# Swapping side chains on a minibinder for a HicB antitoxin

The target was a HicB family toxin-antitoxin system antitoxin from the Terrabacteria group, possibly a single domain of it.

Target sequence: MPKTLEQYLALPYRLEITPSEHGGFVVRYPELLGCVTQVERMEDAIPMAREILTGWLEIALEDGMDIPVPRSIDSYSGKFIIRMPKSLHRDLAERAEVEGMSLNHYAVSVLAATTPRHTGA

Starting binder: QYYIVWVAGRDGGPPTQRPAKDFPRSRLSPADRRALERFEAALPSLSRREAFRAARAILEEHPELRSDELR

Modelled complex:
């Protein structure tokens, strides 16, 4: 079953709002070709973003288009490979052993502690 | 800058697509300019769905009309 309008609207499409050289703001969804508007005031940006996304998706669904799906956290496997100097590998392994952790667990804790992810919490 | 944008409906209706008003067209190739002008001339007779299809065809055929960032 293809996704419904409501299911597409729930997807985390990227919203970009940038000042225009000619005043006002450009509001666009970069993943969707042609899904862009201009507004005079910032307070109009979110309402218009909702309107153009809805309009774009409605018509794309009516026309049976292949609609791009935004990259979500579910598309990340949680796995990747880091190539590193042998000395760093040894240092991490030794620190993990001191802490009573697997190398993977220790590396994850260090990355989490130093990664500048804004969560608001 | 974007050459074809969604704009608010005049009477509170749903947004529709049209050429951007404030973007200079003098730097466009003659073919790109003609495509944009034909779209603008056709708009009063197009439904929202027809305008969407026309705009998409133009943006696929004339990539320079997507934005001035595409150089």
């Amino acid at each position: 079953m293809p996704k419904t309008l409501e299911q597409y609207l729930a997807l985390p499409y990227r919203l970009e709002i940038t000042p225009s050289e000619h005043g006002g703001f450009v509001v666009r969804y970069p993943e969707l070709l042609g899904c862009v508007t201009q507004v005079e005031r910032m307070e109009d940006a979110i309402p218009m973003a909702r309107e153009i996304l809805t309009g774009w998706l409605e018509i794309a669904l009516e026309d049976g288009m292949d609609i791009p799906v935004p990259r979500s956290i579910d598309s990340y496997s949680g796995k990747f490979i880091i190539r590193m100097p042998k000395s760093l590998h040894r240092d991490l392994a030794e620190r993990a052993e001191v802490e009573g952790m697997s190398l993977n667990h220790y590396a994850v804790s260090v990355l989490a502690a130093t990664t500048p992810r804004h969560t608001g919490a | 800058q974007y050459y074809i944008v969604w704009v608010a409906g005049r009477d509170g209706g749903p947004p529709t697509q049209r050429p951007a008003k404030d973007f200079p067209r003098s730097r466009l190739s003659p073919a790109d300019r003609r495509a944009l002008e034909r779209f603008e001339a056709a708009l009063p007779s197009l439904s929202r769905r027809e305008a969407f299809r026309a705009a998409r065809a133009i943006l696929e055929e004339h990539p320079e009309l997507r934005s001035d960032e595409l150089r």

Every structure and effect on binding described here was computed, and none was measured in an experiment.

## The binder's first strand and flanking loops

Step 1 changed the binder's Trp6 to Met and Ala20 to Thr, and the modelled interaction became far weaker. Trp6 had packed against the target's Cys35, Val36, Ile52, Gly55 and Trp56 and hydrogen-bonded to the Gly34 backbone, while Ala20 only grazed Gln38. The variant could not be placed reliably. Losing the large ring was the likelier cause, though the swaps were not separated.

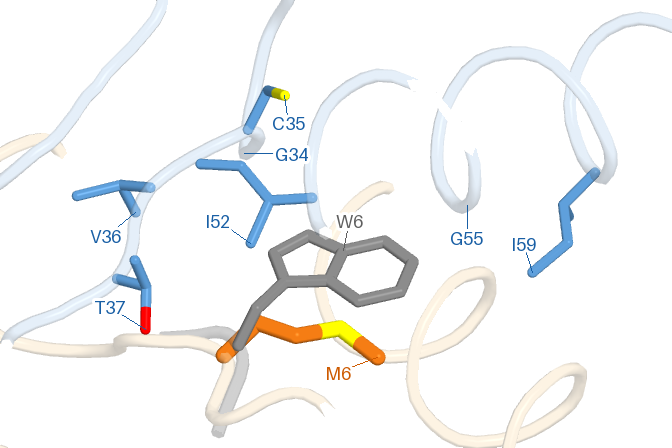
Trp6 to Met near the target's Gly34, Ile52 and Gly55, with the old side chain gray, the new one orange and target residues blue. In every panel, a dashed line is a polar contact in that particular model; a bond that most other predictions lack is treated as absent in the text.

Step 2 swapped Gln1 to Glu and Tyr2 to His. The modelled interaction weakened sharply, leaving no trustworthy pose. Gln1 had hydrogen-bonded to the target's Ser20, and Tyr2 had lain against Val26, Arg28 and Val36, with a hydrogen bond to Arg28. An acid near the target's Glu21 may have been unwelcome, but either swap could have been responsible.

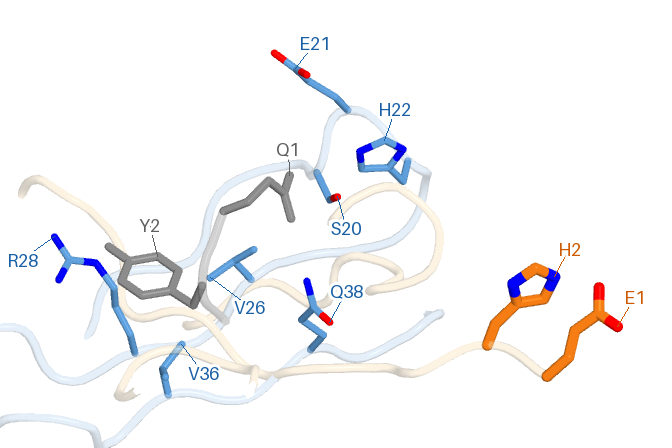
Gln1 to Glu and Tyr2 to His, laid onto the earlier pose near the target's Ser20, Glu21 and Arg28.

In step 3, Gln1 to Ser and Ala8 to Lys strengthened the modelled interaction. Ser1 gave up the bond to the target's Ser20 and only brushed His22. Where Ala8 had scarcely reached the target's Met48, Lys8 packed against Met48 and Glu51 and formed a salt bridge with Glu51. That charge pairing plausibly helped, although it was not tested alone. This design became the reference, the best so far and the base for further swaps.

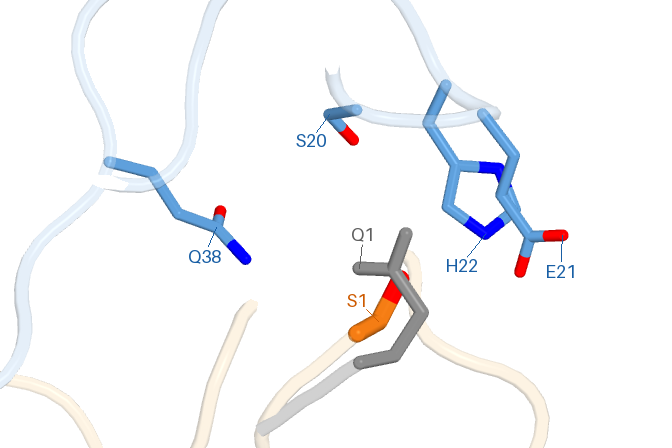
Gln1 to Ser beside the target's Ser20, Glu21, His22 and Gln38.

Step 4 made Trp6 to Pro and Lys8 to Pro, giving a much weaker modelled interaction. No dependable pose emerged. The backbone of Trp6 had hydrogen-bonded to the target's Val36 and Thr37. Proline lacks both an amide hydrogen and an aromatic ring, so it probably disrupted strand pairing and packing together.

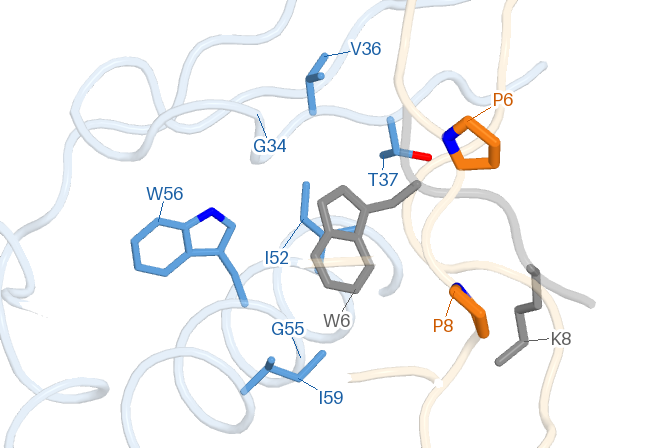
Trp6 to Pro and Lys8 to Pro, laid onto the earlier pose near the target's Val36, Thr37 and Trp56.

With Ser1 to Met and Lys8 to Pro in step 5, the modelled interaction was essentially unchanged. Met1 found no lasting contact, and Pro8 touched the target's Met48 without the bridge to Glu51. That bridge was apparently dispensable here, and Pro6 looked the likelier culprit in step 4. The reference stayed.

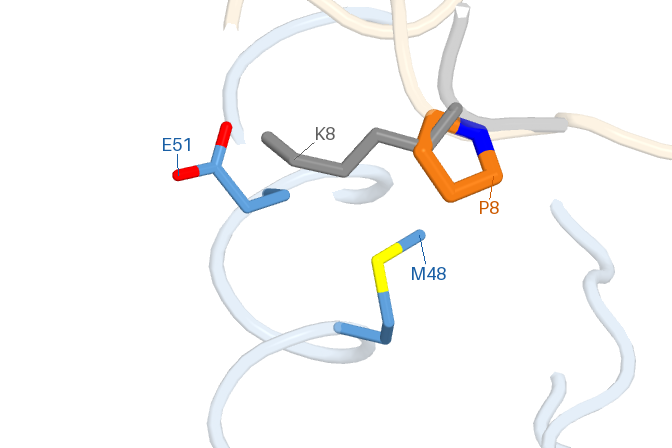
Lys8 to Pro beside the target's Met48 and Glu51.

## Contacts with the target's helices and strands

Step 6 combined Lys8 to Glu with Phe52 to Leu, and the modelled interaction weakened greatly. The binder had no convincing placement. Its Phe52, in the second helix, had covered the target's Trp56, Ile59 and Met65. Leucine offers less hydrophobic surface, while Glu8 would face the like charge of the target's Glu51. Either could have hurt.

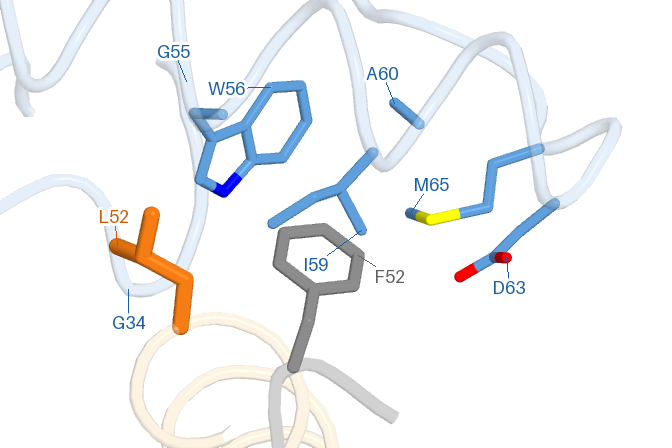
Phe52 to Leu near the target's Trp56, Ile59 and Met65.

Tyr3 to Pro and Val5 to Ile, in step 7, produced a stronger modelled interaction. Neither residue at loop position 3 held a steady contact. On the strand, Ile5 kept valine's packing against the target's Val36 and also reached Gln38. Extra packing or a stiffer loop could have explained the gain, and both swaps entered the reference.

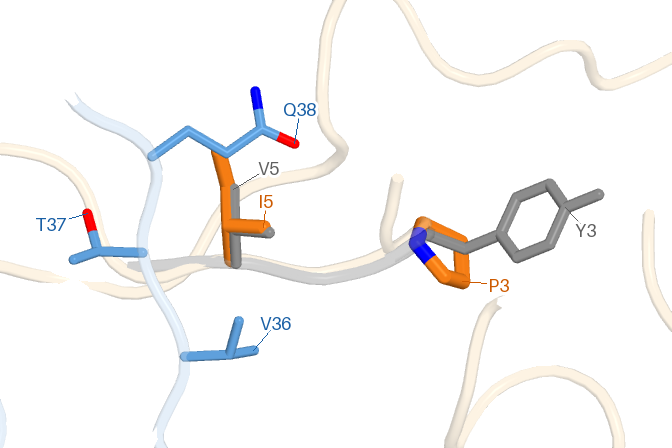
Val5 to Ile and Tyr3 to Pro, with the target's Val36, Thr37 and Gln38.

Step 8 introduced Ile5 to Lys and Pro15 to Arg. The modelled interaction got weaker. Lys5 still lay against the target's Val36 and traded packing on Gln38 for a hydrogen bond. Pro15, in a loop, had rested on the target's Glu51 and Ile52, whereas Arg15 left Ile52, contacted Met48 and Glu51, and hydrogen-bonded to Thr37. The new polar contacts perhaps failed to repay the loss of compact, nonpolar side chains.

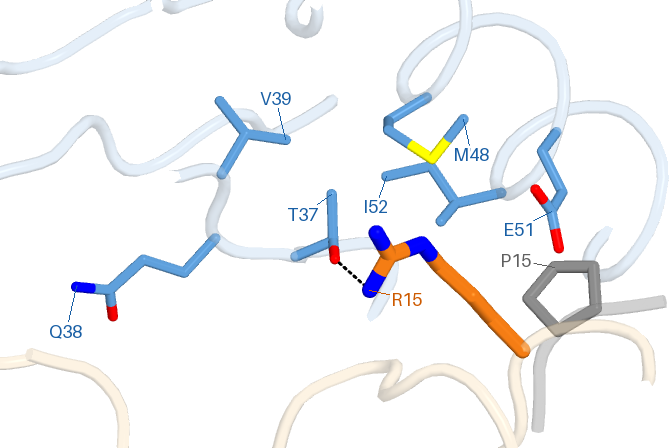
Pro15 to Arg among the target's Thr37, Met48, Glu51 and Ile52.

## The binder's loops and second helix

In step 9, Tyr2 to Ser left the modelled interaction about level, and the reference stood. Ser2 kept contact with the target's Val36 but lost Val26 and Arg28. Meanwhile the binder's Ile5 reached the target's Thr37, and the binder's Arg56 reached Leu33, possibly compensating for the missing ring.

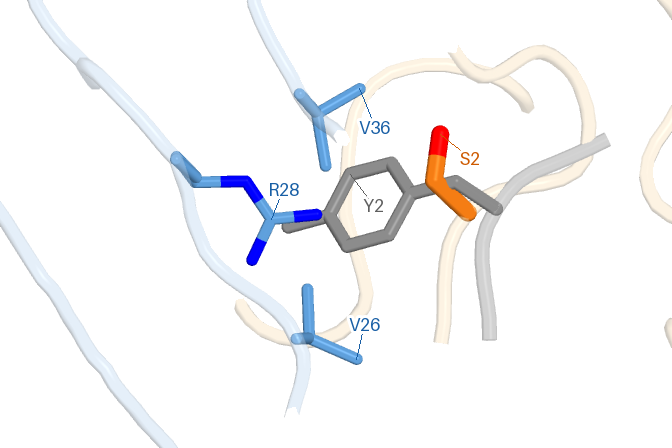
Tyr2 to Ser beside the target's Val26, Arg28 and Val36.

Step 10 paired Pro15 to Arg with Arg48 to Thr, which made the modelled interaction far weaker. Arg15 kept the target's Glu51 but lost Ile52. The binder's Arg48 had formed a salt bridge with the target's Glu58 and packed on Ile59; the short Thr48 lost the bridge and hardly reached Ile59. The binder's Arg49 also left Ile59. Small gains by Tyr2, Ile5 and Trp6 evidently did not compensate, and the blame could not be divided between the swaps.

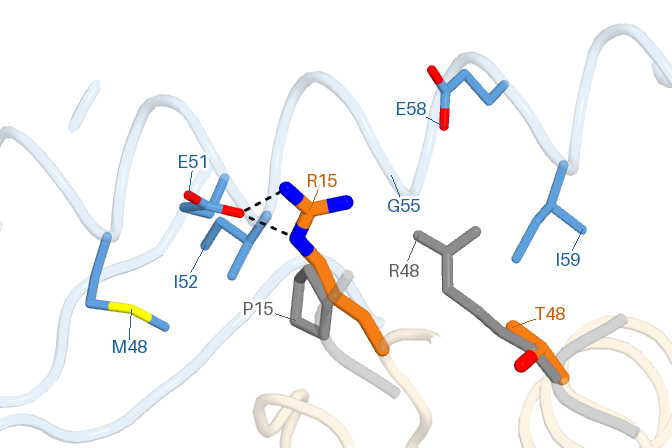
Pro15 to Arg and Arg48 to Thr near the target's Glu51, Ile52, Glu58 and Ile59.

A much weaker modelled interaction followed Ser1 to Glu and Lys8 to Tyr in step 11. Ser1 had just brushed the target's Gln38, and Glu1 held no contact. Tyr8 only grazed the target's Thr37 and Glu51, without the salt bridge. The pose shifted, and the binder's Phe52 lost the target's Ala60. Since Pro8 had been tolerated, tyrosine's bulk or the new acid seemed a likelier cause than the missing bridge alone.

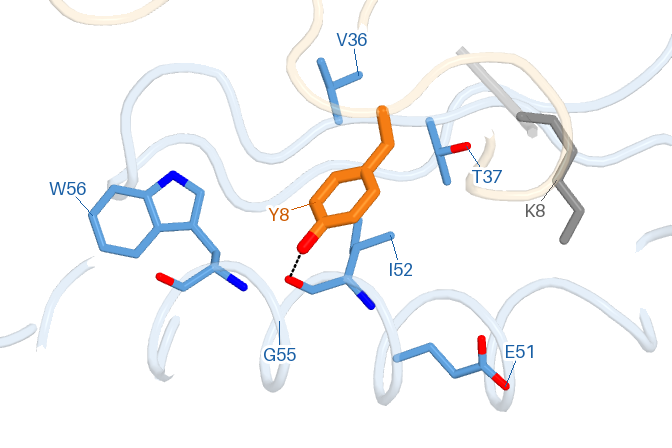
Lys8 to Tyr near the target's Thr37 and Glu51, with the old binder laid onto the new pose.

## Around the target's Val36

Step 12 returned Ile5 to Val, and the modelled interaction grew stronger. Val5 packed against the target's Val36 and Gln38 just as Ile5 had. The binder's Arg53 lost packing on the target's Asp63, and the binder's Glu69 approached the like-charged Glu21, so the contacts did not explain the gain. This became the reference. It differed from the step 3 design only by Pro3, which therefore earned the credit for that advance, perhaps by stiffening the loop.

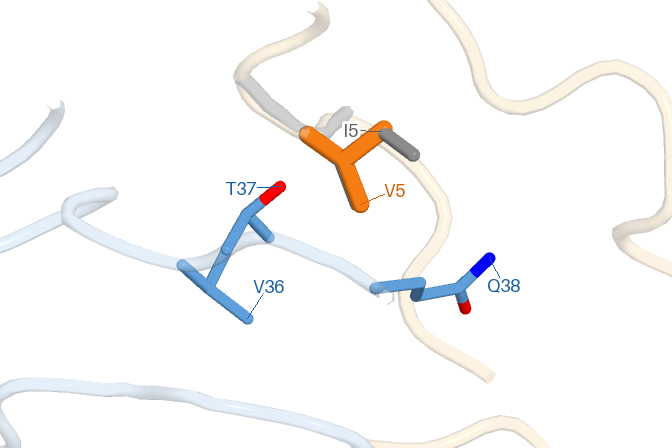
Ile5 to Val against the target's Val36, Thr37 and Gln38.

Step 13, Tyr2 to Phe with Ile4 to Leu, made no appreciable difference to the modelled interaction and was not kept. Phe2 preserved the packing on the target's Val26, Arg28 and Val36 without the hydrogen bond, suggesting that the hydroxyl mattered little. Leu4, like Ile4, merely skimmed Val36.

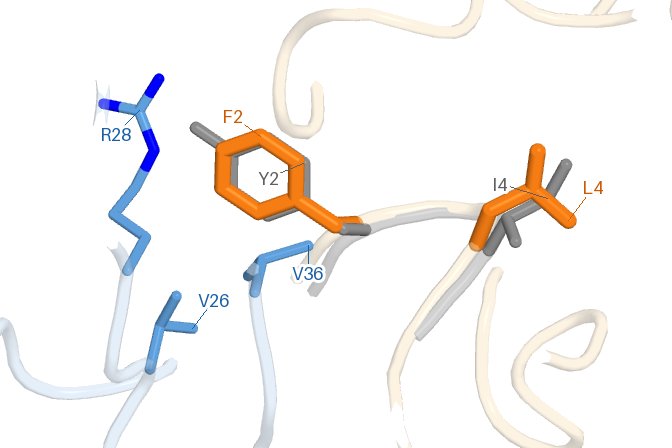
Tyr2 to Phe and Ile4 to Leu near the target's Val26, Arg28 and Val36.

After Tyr2 to His and Trp6 to Phe in step 14, the modelled interaction was far weaker. His2 kept tyrosine's packing partners and traded the bond to the target's Arg28 for a backbone bond to Gln38. Phe6 retained the strand pairing but lost contact with the target's Gly55 and, lacking an indole NH, the bond to Gly34. Position 2 had tolerated other swaps, so suspicion fell on Phe6, although His2 was never tested alone.

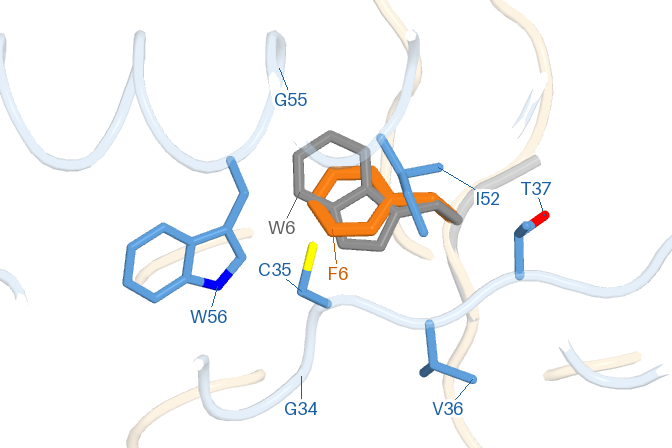
Trp6 to Phe among the target's Gly34, Cys35, Ile52, Gly55 and Trp56.

## The target's acidic side chains

Step 15 made Pro15 to Arg by itself, and the modelled interaction weakened markedly. Pro15 had simply packed on the target's Glu51. Arg15 added a salt bridge there, packing on Met48 and a hydrogen bond to Thr37, while the binder's Lys8 lost its own bridge to Glu51. All the Arg15 variants had fared worse, suggesting that this loop needed proline's rigidity or small size more than added contacts.

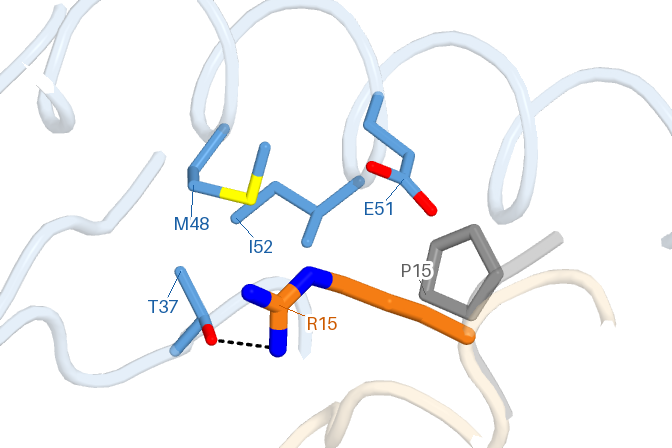
Pro15 to Arg beside the target's Thr37, Met48, Glu51 and Ile52.

The modelled interaction held steady when step 16 swapped the binder's Arg49 to Lys. From the second helix, Lys49 kept the packing on the target's Ile59 and Glu62 and the salt bridges with Glu62 and Asp63, losing only a hydrogen bond to the Glu62 backbone. A long, positive side chain seemed sufficient. The reference retained arginine.

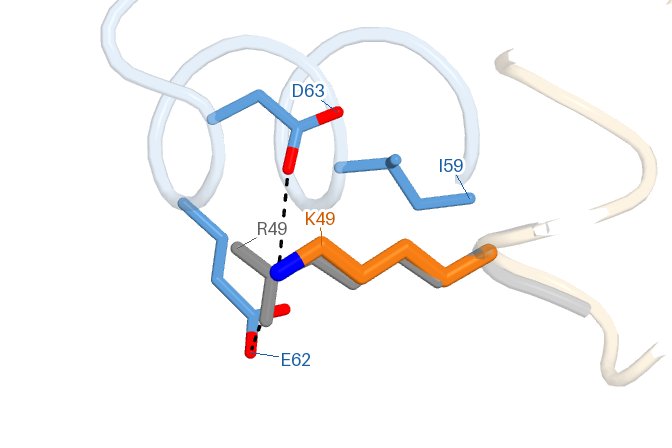
Arg49 to Lys near the target's Ile59, Glu62 and Asp63.

Step 17 changed Arg49 to Glu, and the modelled interaction became much weaker. No reliable pose remained. The swap put an acid where arginine had paired with the target's Glu62 and Asp63, probably turning attraction into repulsion.

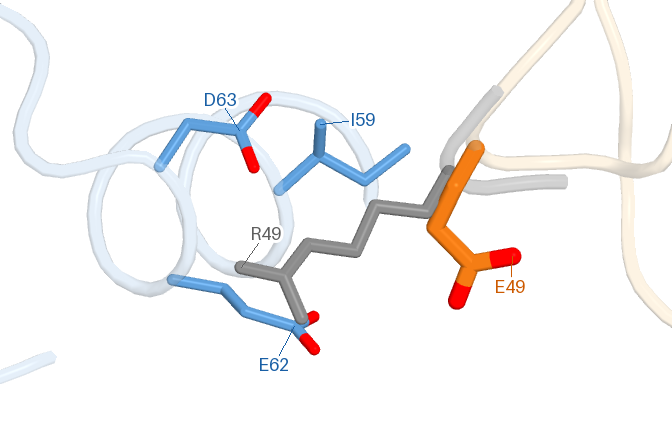
Arg49 to Glu near the target's Ile59, Glu62 and Asp63.

## What the predictions favor against this target

The best design came from step 12 and carried Gln1 to Ser, Tyr3 to Pro and Ala8 to Lys. Its interface was confidently predicted, and its modelled interaction was far stronger than that of the starting binder.

Best design: SYPIVWVKGRDGGPPTQRPAKDFPRSRLSPADRRALERFEAALPSLSRREAFRAARAILEEHPELRSDELR

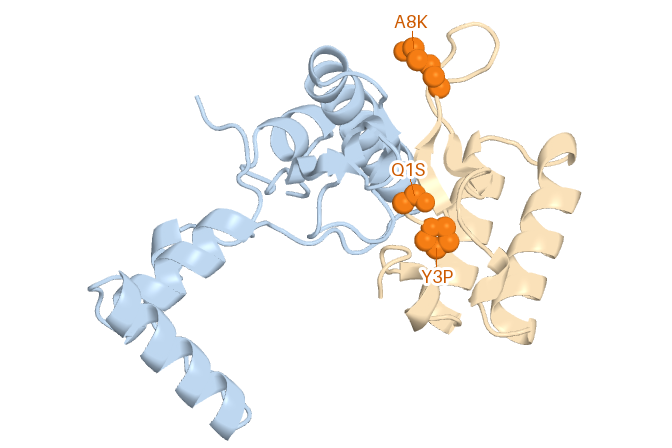
The whole complex, with the target pale blue, the binder pale orange and side chains that differ from the start as orange spheres.

The predictions favored a binder strand paired with the target's Val36 and Thr37, with Trp6 packed against Ile52, Gly55 and Trp56 and bonded to Gly34. On the binder, Val5 was preferred to isoleucine, proline suited positions 3 and 15, and position 2 accepted Tyr, Phe or Ser. Lys8 complemented the target's Glu51, though its bridge was not indispensable.

In the binder's second helix, the favored design placed aromatic Phe52 on the target's Trp56, Ile59 and Met65, with Arg48, Arg49 and Arg53 facing Glu58, Glu62 and Asp63. Lysine served about as well at position 49.

The clearest things to avoid in the binder were Glu49 and Arg15. Replacing Trp6, shrinking Arg48 or Phe52, and introducing Glu1, His2, Lys5, Glu8 or Tyr8 also accompanied weaker predicted binding, but only in paired swaps, so those warnings were less certain.